# Fitting an antibody to Immunity protein 74

This site on Immunity protein 74, from Bacillota, mixes nonpolar side chains with acidic and basic ones. An antibody Fv must cover the greasy patches without burying charges that lack partners. All structures and outcomes here are computed predictions, untested by experiment.

Target sequence: MKITGGSNYIKFDLENGYVLKANGEMLVGNKFAVYRDSMKFWEAPHQNEEITEAQIIDIIEKVKRNTSNGTVQILFD

Starting design: VH: EVQLVESGGGLVQPGGSLRLSCAASGFTISEYFMHWVRQAPGKGLEWVAYISSGGGSTSYADSVKGRFTISADTSKNTAYLQMNSLRAEDTAVYYCARRGDFYVEGGGYTSIEGFAYWGQGTLVTVSS VL: DIQMTQSPSSLSASVGDRVTITCRASQSIYYDLAWYQQKPGKAPKLLIYSASNLQSGVPSRFSGSRSGTDFTLTISSLQPEDFATYYCQQAYVRRRTFGQGTKVEIK

The predicted pose of the binder on its target:
Amino acid sequence: MKITGGSNYIKFDLENGYVLKANGEMLVGNKFAVYRDSMKFWEAPHQNEEITEAQIIDIIEKVKRNTSNGTVQILFD
Amino acid sequence: EVQLVESGGGLVQPGGSLRLSCAASGFTISEYFMHWVRQAPGKGLEWVAYISSGGGSTSYADSVKGRFTISADTSKNTAYLQMNSLRAEDTAVYYCARRGDFYVEGGGYTSIEGFAYWGQGTLVTVSS
Amino acid sequence: DIQMTQSPSSLSASVGDRVTITCRASQSIYYDLAWYQQKPGKAPKLLIYSASNLQSGVPSRFSGSRSGTDFTLTISSLQPEDFATYYCQQAYVRRRTFGQGTKVEIK
Repeated sequence: MKITGGSNYIKFDLENGYVLKANGEMLVGNKFAVYRDSMKFWEAPHQNEEITEAQIIDIIEKVKRNTSNGTVQILFD
Repeated sequence: EVQLVESGGGLVQPGGSLRLSCAASGFTISEYFMHWVRQAPGKGLEWVAYISSGGGSTSYADSVKGRFTISADTSKNTAYLQMNSLRAEDTAVYYCARRGDFYVEGGGYTSIEGFAYWGQGTLVTVSS
Repeated sequence: DIQMTQSPSSLSASVGDRVTITCRASQSIYYDLAWYQQKPGKAPKLLIYSASNLQSGVPSRFSGSRSGTDFTLTISSLQPEDFATYYCQQAYVRRRTFGQGTKVEIK
């Protein structure tokens, strides 16, 4: 899973053709807060598919396992 | 040690105004969203507002929207709730609250989304 | 907003009883459910986060579980100090919402 983003959004690229774009914000202490209620929309060509609970849980668990020495720590709010 | 201390409660007439303060210590208020929760006498808990001082994002319960304004002063490590056009139904103990800690430990990742930290509360009485 | 429907509104039980309190979310909130204990004149105390995780210092007789949008707080053997009001709260979104509360009275 590849993670990219900007100052107010984050993308979770599952590397299987599915990319979830979510809203969020940078916080003090090199943290990025992902807005839980924005984890809804796949990017094209999958924009008409509903993200499932299992898919959201899988993304969160992969982020938690990938707590490497990266520059930004991701939390879900 | 994380501590939250509310102040500024008191007796006010309907239509009046009051500003509550939440002084934080043991963390920087820009690290987490700060919340206000209220409890009317003998009633349940009602979420009121949040602020993220990192991005300036705010939101309010419908019952207070347009009358209350949440803000923060990072130099004083303090959040505020400005309450205008007060009504009898705004009578409550007002708490500030913060989510629990976020940290990485031993190949694990802990995120406590619930409110682990509360102040003691400050009483607001709106009475004619 | 996400509505949290908590039941019962009150209950009475004897010391040693198994007590269950339920909370239902109006939509999926995944595991992002917290339980609080509040005693008269005090701020709420976090008991359980993420549906089933005990907060530090909370006795092991408290447990939480999830089935879809239904959540349960269980006290396996009620103690005299467990007289309190209990609240659930969804912590899924920043606009938090609480259940109405359950008052537990010890006989």

Numbering is sequential along each chain. Each variant is built from and compared with the reference, the best design so far.

## Heavy-chain S52→A; light-chain Y92→W

Q: What is this pair's predicted effect on binding?

A: Positive. Light-chain tryptophan keeps tyrosine's contact with target R36, adds a backbone hydrogen bond to it, and reaches the helix's nonpolar I56 and I60. Heavy-chain alanine gives up a hydrogen bond to target E25, and light-chain R66 loses its salt bridge to target E53.

Extra nonpolar burial may outweigh these losses, though neither edit is tested alone. Both carry forward into the new reference.

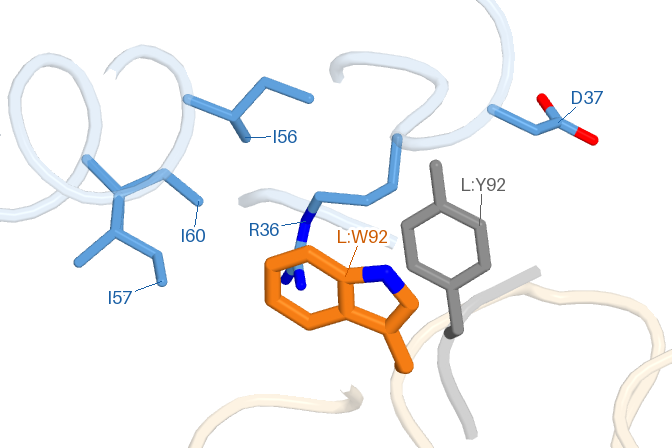
Light-chain Y92→W appears with the old side chain gray, the new one orange, and target R36, I56 and I60 blue. The close-ups each come from a single predicted structure, whose polar contacts are dashed; some don't hold up in repeat predictions, and the text doesn't count them.

## Heavy-chain F102→M and G107→H

Q: Does this variant improve predicted binding?

A: No, it is a large regression. Heavy-chain F102 lies against target K31, Q73, I74 and L75, while methionine keeps only Q73 and L75. Histidine swaps a glancing contact with target T67 for one with R65. A flat ring may cover these strands better than a flexible chain.

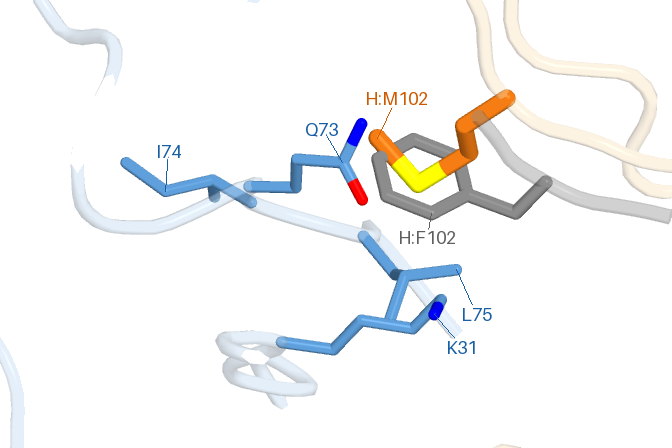
Heavy-chain F102→M is shown with target K31, Q73, I74 and L75.

## Heavy-chain F33→L and R99→I; light-chain V93→S

Q: Do these edits impair predicted binding?

A: Yes, severely, and no reliable pose emerges. In the reference, heavy-chain F33 covers target E25, L27, A33 and D77, while the other two residues only graze the target. Losing a broad ring and a positive charge near target D77 could both matter.

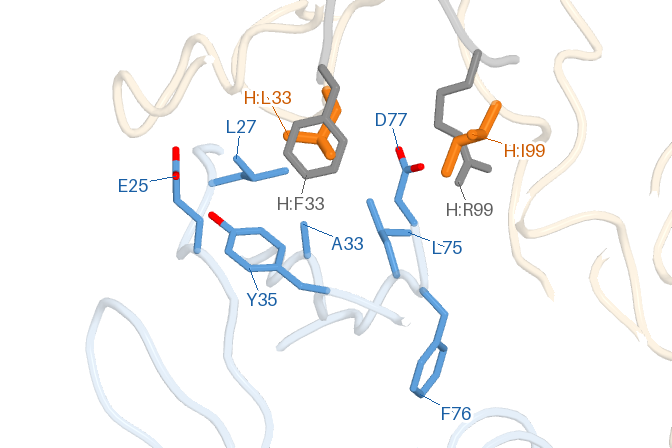
Heavy-chain F33→L and R99→I are shown with target E25, L27 and D77.

## Light-chain W92→Y, V93→S and R95→K

Q: What is their predicted effect on binding?

A: Strongly negative, with the pose uncertain. The tryptophan that reaches target I56 and I60 is gone. Light-chain V93 makes only faint contact and R95 has no steady partner, so contacts say little about those edits.

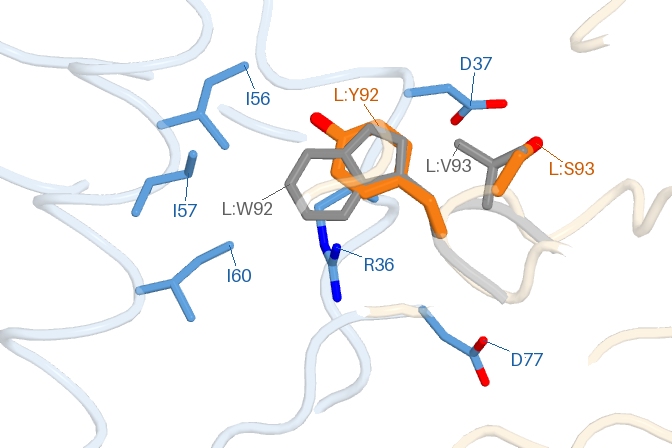
Light-chain W92→Y and V93→S are overlaid on the reference pose near target R36, D37 and I60.

## Heavy-chain A52→L, F102→I and Y103→E

Q: Is this variant expected to bind better?

A: No, far worse, and it cannot be placed reliably. Branched isoleucine may fit poorly where heavy-chain F102 meets the target strands. The other edits add bulk near target E25 and charge at a position without steady contact.

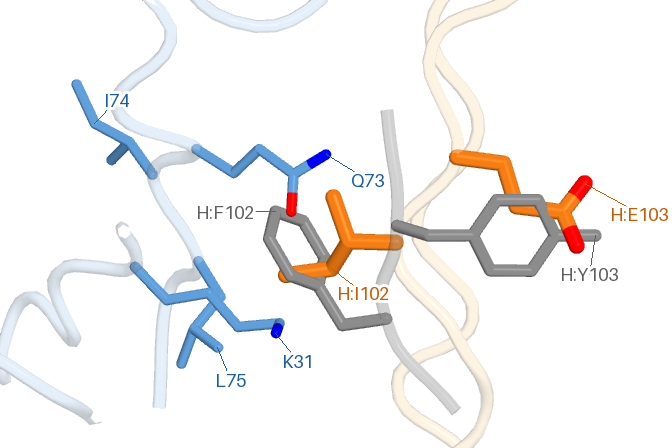
Heavy-chain F102→I and Y103→E are shown with target K31 and L75.

## Heavy-chain V104→N; light-chain Y30→R

Q: Does this pair impair modelled binding?

A: Yes, greatly, leaving the pose unresolved. In the reference, heavy-chain V104 rests against target T67 and Q73, and light-chain Y30 covers target I57 while hydrogen-bonding to E61. Arginine may be a poor partner for that isoleucine despite the acids nearby.

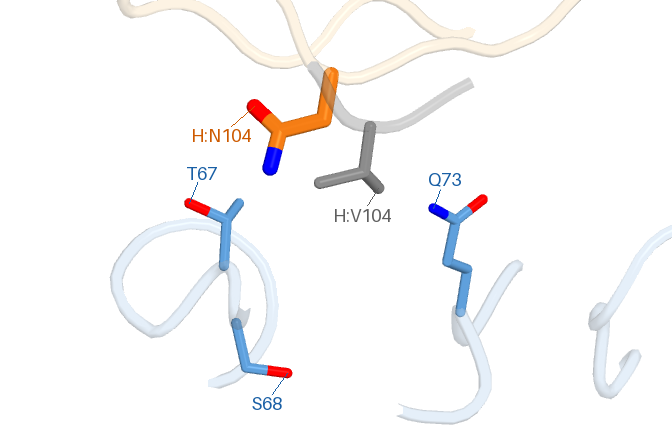
Heavy-chain V104→N is overlaid on the reference pose near target T67, S68 and Q73.

## Heavy-chain V104→N; light-chain V93→K

Q: What effect is predicted for binding?

A: A strongly negative one, without a dependable pose. Lysine might seem suited to target D37 and D77, which light-chain V93 skims, but no net benefit appears. The recurring asparagine is suspect, though it is not isolated.

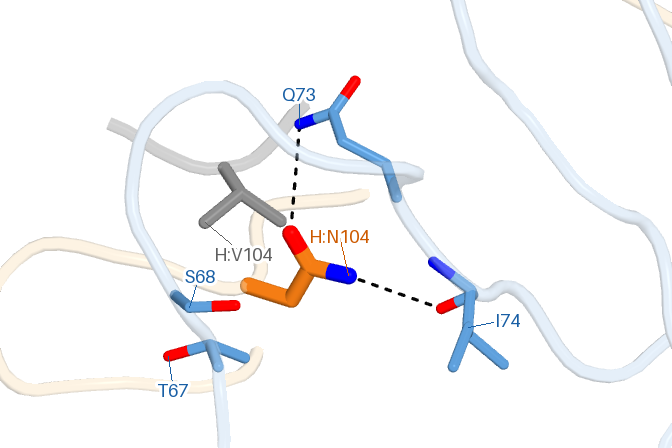
Heavy-chain V104→N is shown with target T67, S68 and Q73.

## Heavy-chain R99→I and F102→L

Q: Does this variant improve computed binding?

A: No, it regresses sharply, and its placement is unclear. The edits remove a positive charge near target D77 and the ring against target K31 and L75. Hydrophobicity alone seems insufficient at one or both positions.

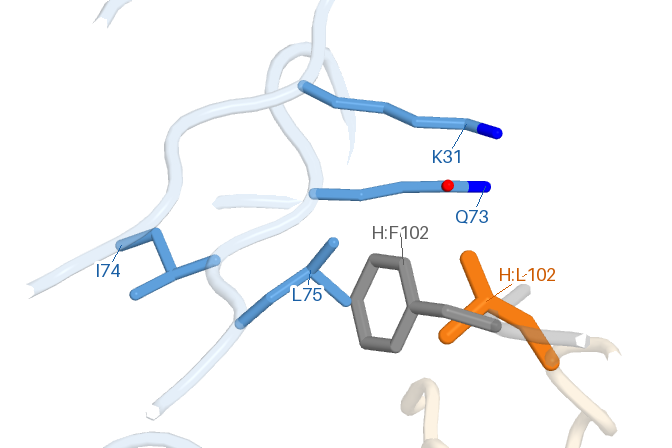
Heavy-chain F102→L is shown with target K31, Q73 and L75.

## Heavy-chain S57→F, F102→P and Y109→F

Q: Do these edits weaken predicted binding?

A: Yes, greatly, and no pose is trustworthy. In the reference, heavy-chain Y109 lies along target K64 and T67 and hydrogen-bonds to the I74 backbone, plausibly through the hydroxyl that phenylalanine lacks. Proline may also distort CDR-H3, while a ring replacing serine could crowd target E25 and Y35.

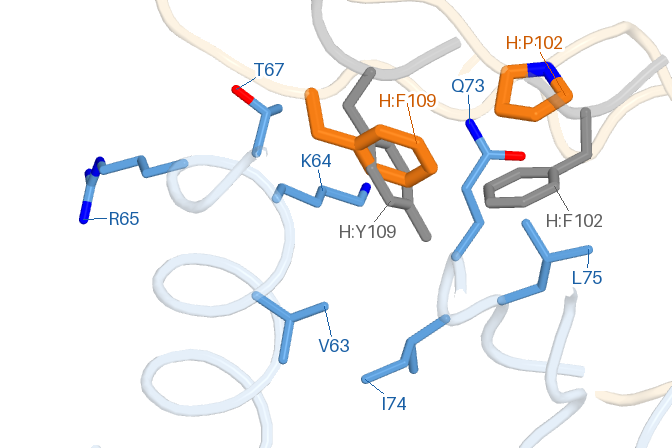
Heavy-chain Y109→F and F102→P are shown with target K64, I74 and L75.

## Heavy-chain S57→R; light-chain R94→M and R96→N

Q: What is their effect on modelled binding?

A: Very negative, with no settled pose. In the reference, light-chain R94 and R96 form salt bridges to target D37 and D77, respectively. Neutral replacements cannot do so, and the added heavy-chain arginine apparently fails to compensate.

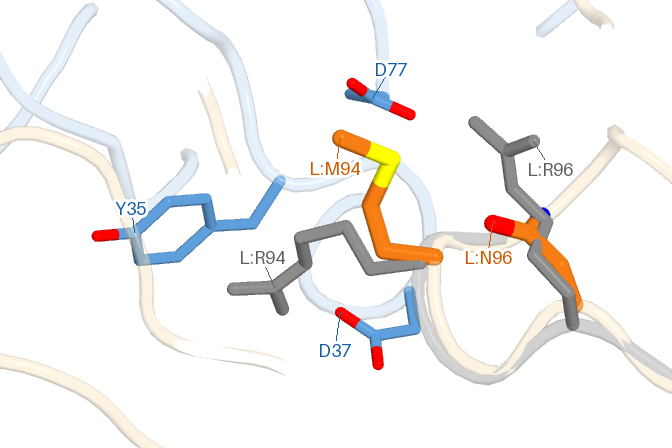
Light-chain R94→M and R96→N are overlaid on the reference pose near target Y35, D37 and D77.

## Heavy-chain A52→L and S53→G; light-chain Y30→S

Q: Is this variant a predicted improvement?

A: No, a large regression. Light-chain serine contacts target E53 but abandons I57 and E61. Heavy-chain leucine reaches target E25 and L27, while heavy-chain F33 loses target A33; the glycine, like its predecessor, makes no steady contact. Uncovering target I57 may contribute to the decline.

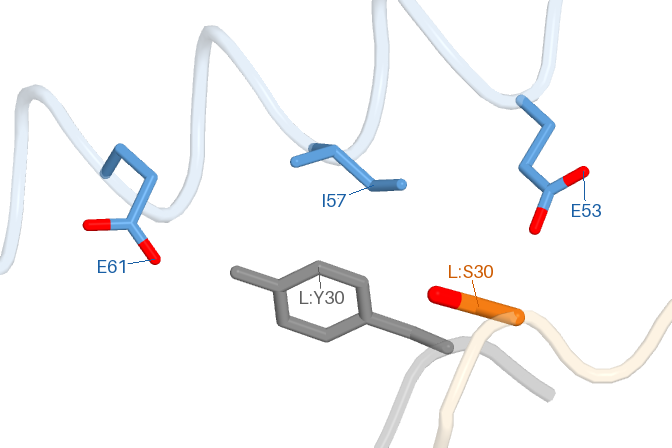
Light-chain Y30→S is shown with target E53, I57 and E61.

## Heavy-chain A52→S; light-chain W92→Y and R95→P

Q: Do these edits impair computed binding?

A: Yes, severely, and the pose is indeterminate. Two edits restore starting residues, undoing the earlier gain. Proline may additionally bend CDR-L3 between the arginines that pair with target D37 and D77.

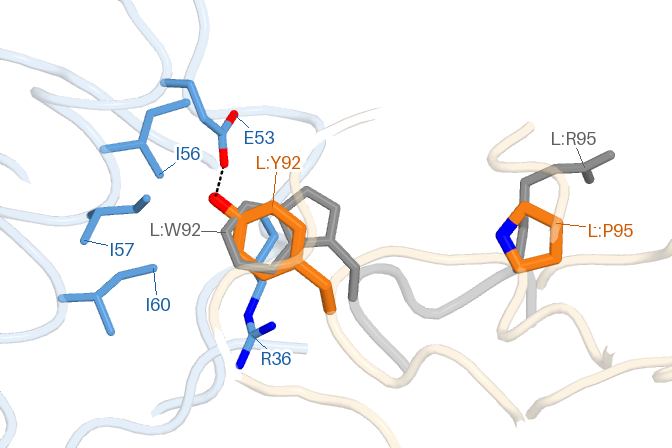
Light-chain W92→Y and R95→P are shown with target R36, I56 and I60.

## Heavy-chain Y109→I; light-chain S28→F and W92→M

Q: What is the expected effect on binding?

A: Strongly negative, with no reliable placement. Aromatic rings facing target K64 and R36 disappear, while a bulky one replaces the serine beside target E53. Any of these could spoil the fit.

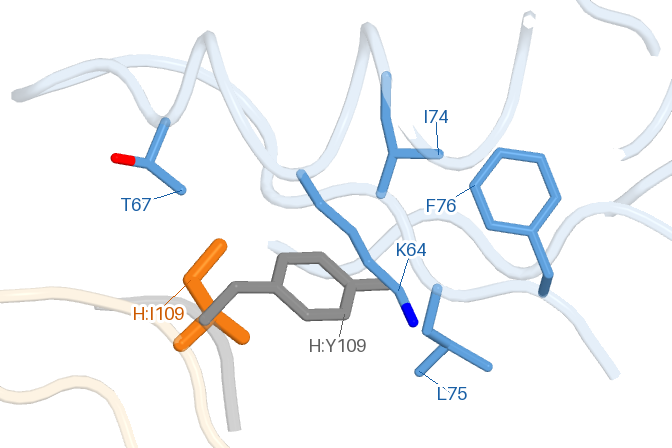
Heavy-chain Y109→I is overlaid on the reference pose near target K64, T67 and I74.

## Heavy-chain A52→L; light-chain W92→Y

Q: Does this pair improve predicted binding?

A: No, it is far worse, and the pose is doubtful. Tyrosine probably forfeits target I56 and I60. Leucine also recurs in poor variants, hinting that the space beside target E25 favors a small residue.

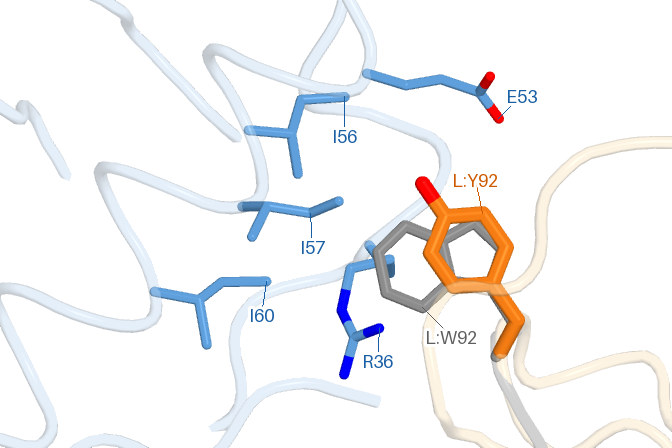
Light-chain W92→Y is overlaid on the reference pose near target R36, I56 and I60.

## Heavy-chain G108→W and Y109→F

Q: Is binding predicted to suffer?

A: Yes, heavily, and no clear pose forms. Heavy-chain G108 only brushes target T67, but its flexibility may help the loop turn. Removing the neighboring hydroxyl again threatens the bond to target I74.

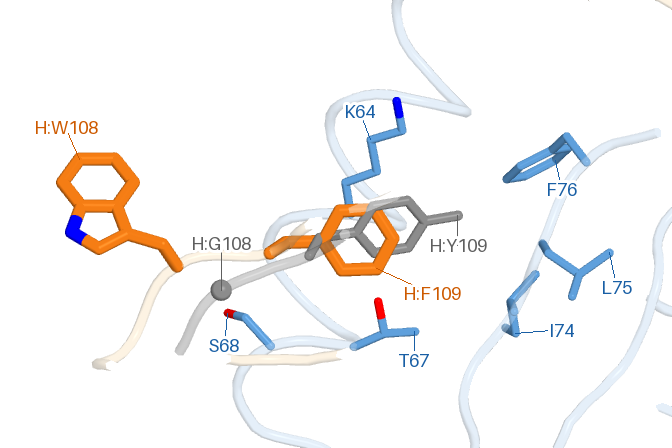
Heavy-chain G108→W and Y109→F are shown with target K64, T67 and I74.

## Heavy-chain Y103→Q and Y109→N

Q: What is their computed effect on binding?

A: Very negative, with the geometry unresolved. Asparagine can hydrogen-bond but is probably too short to span target K64 and I74 as tyrosine does. Heavy-chain Y103 has no steady target contact, so its contribution is unexplained.

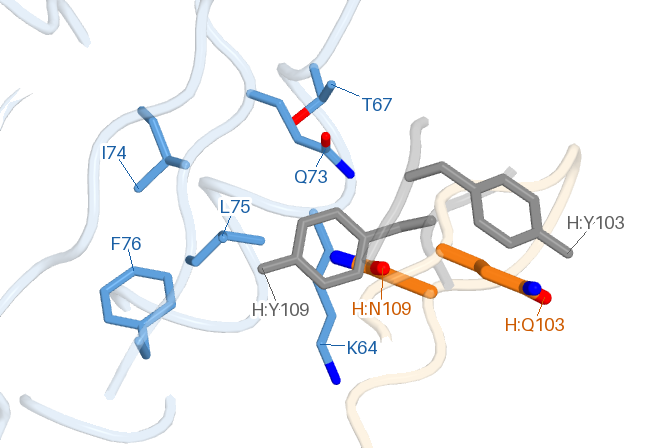
Heavy-chain Y103→Q and Y109→N are shown with target K64, T67 and I74.

## Heavy-chain A52→L; light-chain W92→Y and V93→S

Q: Does this variant improve modelled binding?

A: No, it regresses steeply and lacks a dependable pose. Adding a small polar serine near target D37 does not rescue the leucine and tyrosine pair.

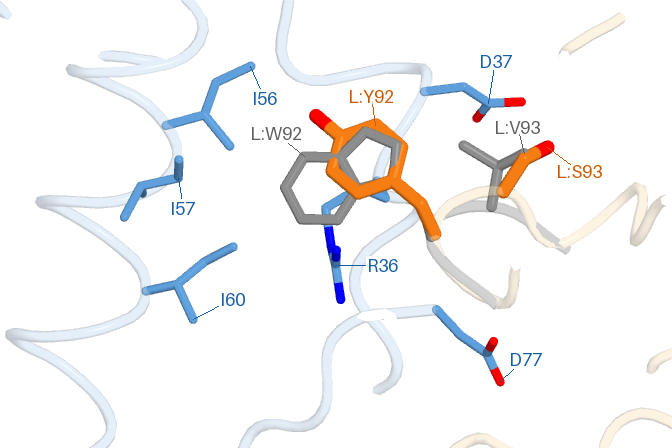
Light-chain W92→Y and V93→S are overlaid on the reference pose near target R36, D37 and I56.

## Heavy-chain V104→D; light-chain Y30→L and W92→Y

Q: Do these edits impair predicted binding?

A: No, they improve it greatly. Heavy-chain aspartate trades valine's contacts with target T67 and Q73 for a hydrogen bond to the S68 backbone, a natural role for a carboxylate. Light-chain leucine loses the bond to target E61 but keeps I57 covered and meets E53. Light-chain tyrosine retains the packing and backbone bond with target R36 while releasing I56 and I60, so tryptophan is not essential.

Heavy-chain R99 gains a salt bridge to target D77, while light-chain R94 loses its bridge to target D37. No single edit can take the credit, and all three carry forward.

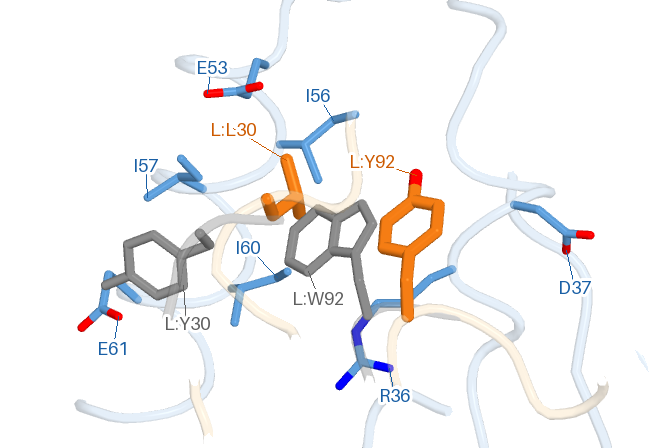
Light-chain W92→Y and Y30→L are shown with target R36, E53 and I57.

## What this target wants

The best design carries heavy-chain S52→A and V104→D with light-chain Y30→L. It has a confidently modelled interface and is predicted to bind far better than the start.

Final design: VH: EVQLVESGGGLVQPGGSLRLSCAASGFTISEYFMHWVRQAPGKGLEWVAYIASGGGSTSYADSVKGRFTISADTSKNTAYLQMNSLRAEDTAVYYCARRGDFYDEGGGYTSIEGFAYWGQGTLVTVSS VL: DIQMTQSPSSLSASVGDRVTITCRASQSILYDLAWYQQKPGKAPKLLIYSASNLQSGVPSRFSGSRSGTDFTLTISSLQPEDFATYYCQQAYVRRRTFGQGTKVEIK

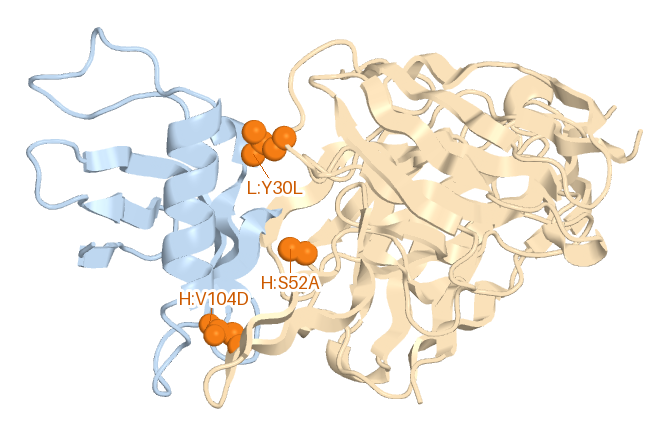
The final complex shows the target pale blue, the binder pale orange, and side chains differing from the start as orange spheres.

The predictions favor aromatic rings at heavy-chain 33 and 102 over the target strands, and tyrosine at heavy-chain 109 for the target I74 backbone. They also favor paired charges: heavy-chain R99 and light-chain R96 with target D77, light-chain R94 with a nearby target acid, and light-chain D32 and heavy-chain E113 with target R36.

The preferred combination adds a small residue at heavy-chain 52, aspartate at heavy-chain 104, leucine at light-chain 30 and an aromatic at light-chain 92. Because the edits come in groups, each preference is an inference. On that footing, the predictions argue against removing the anchoring rings, neutralizing the interface arginines, putting proline into either CDR3, or treating asparagine as a substitute for aspartate at heavy-chain 104.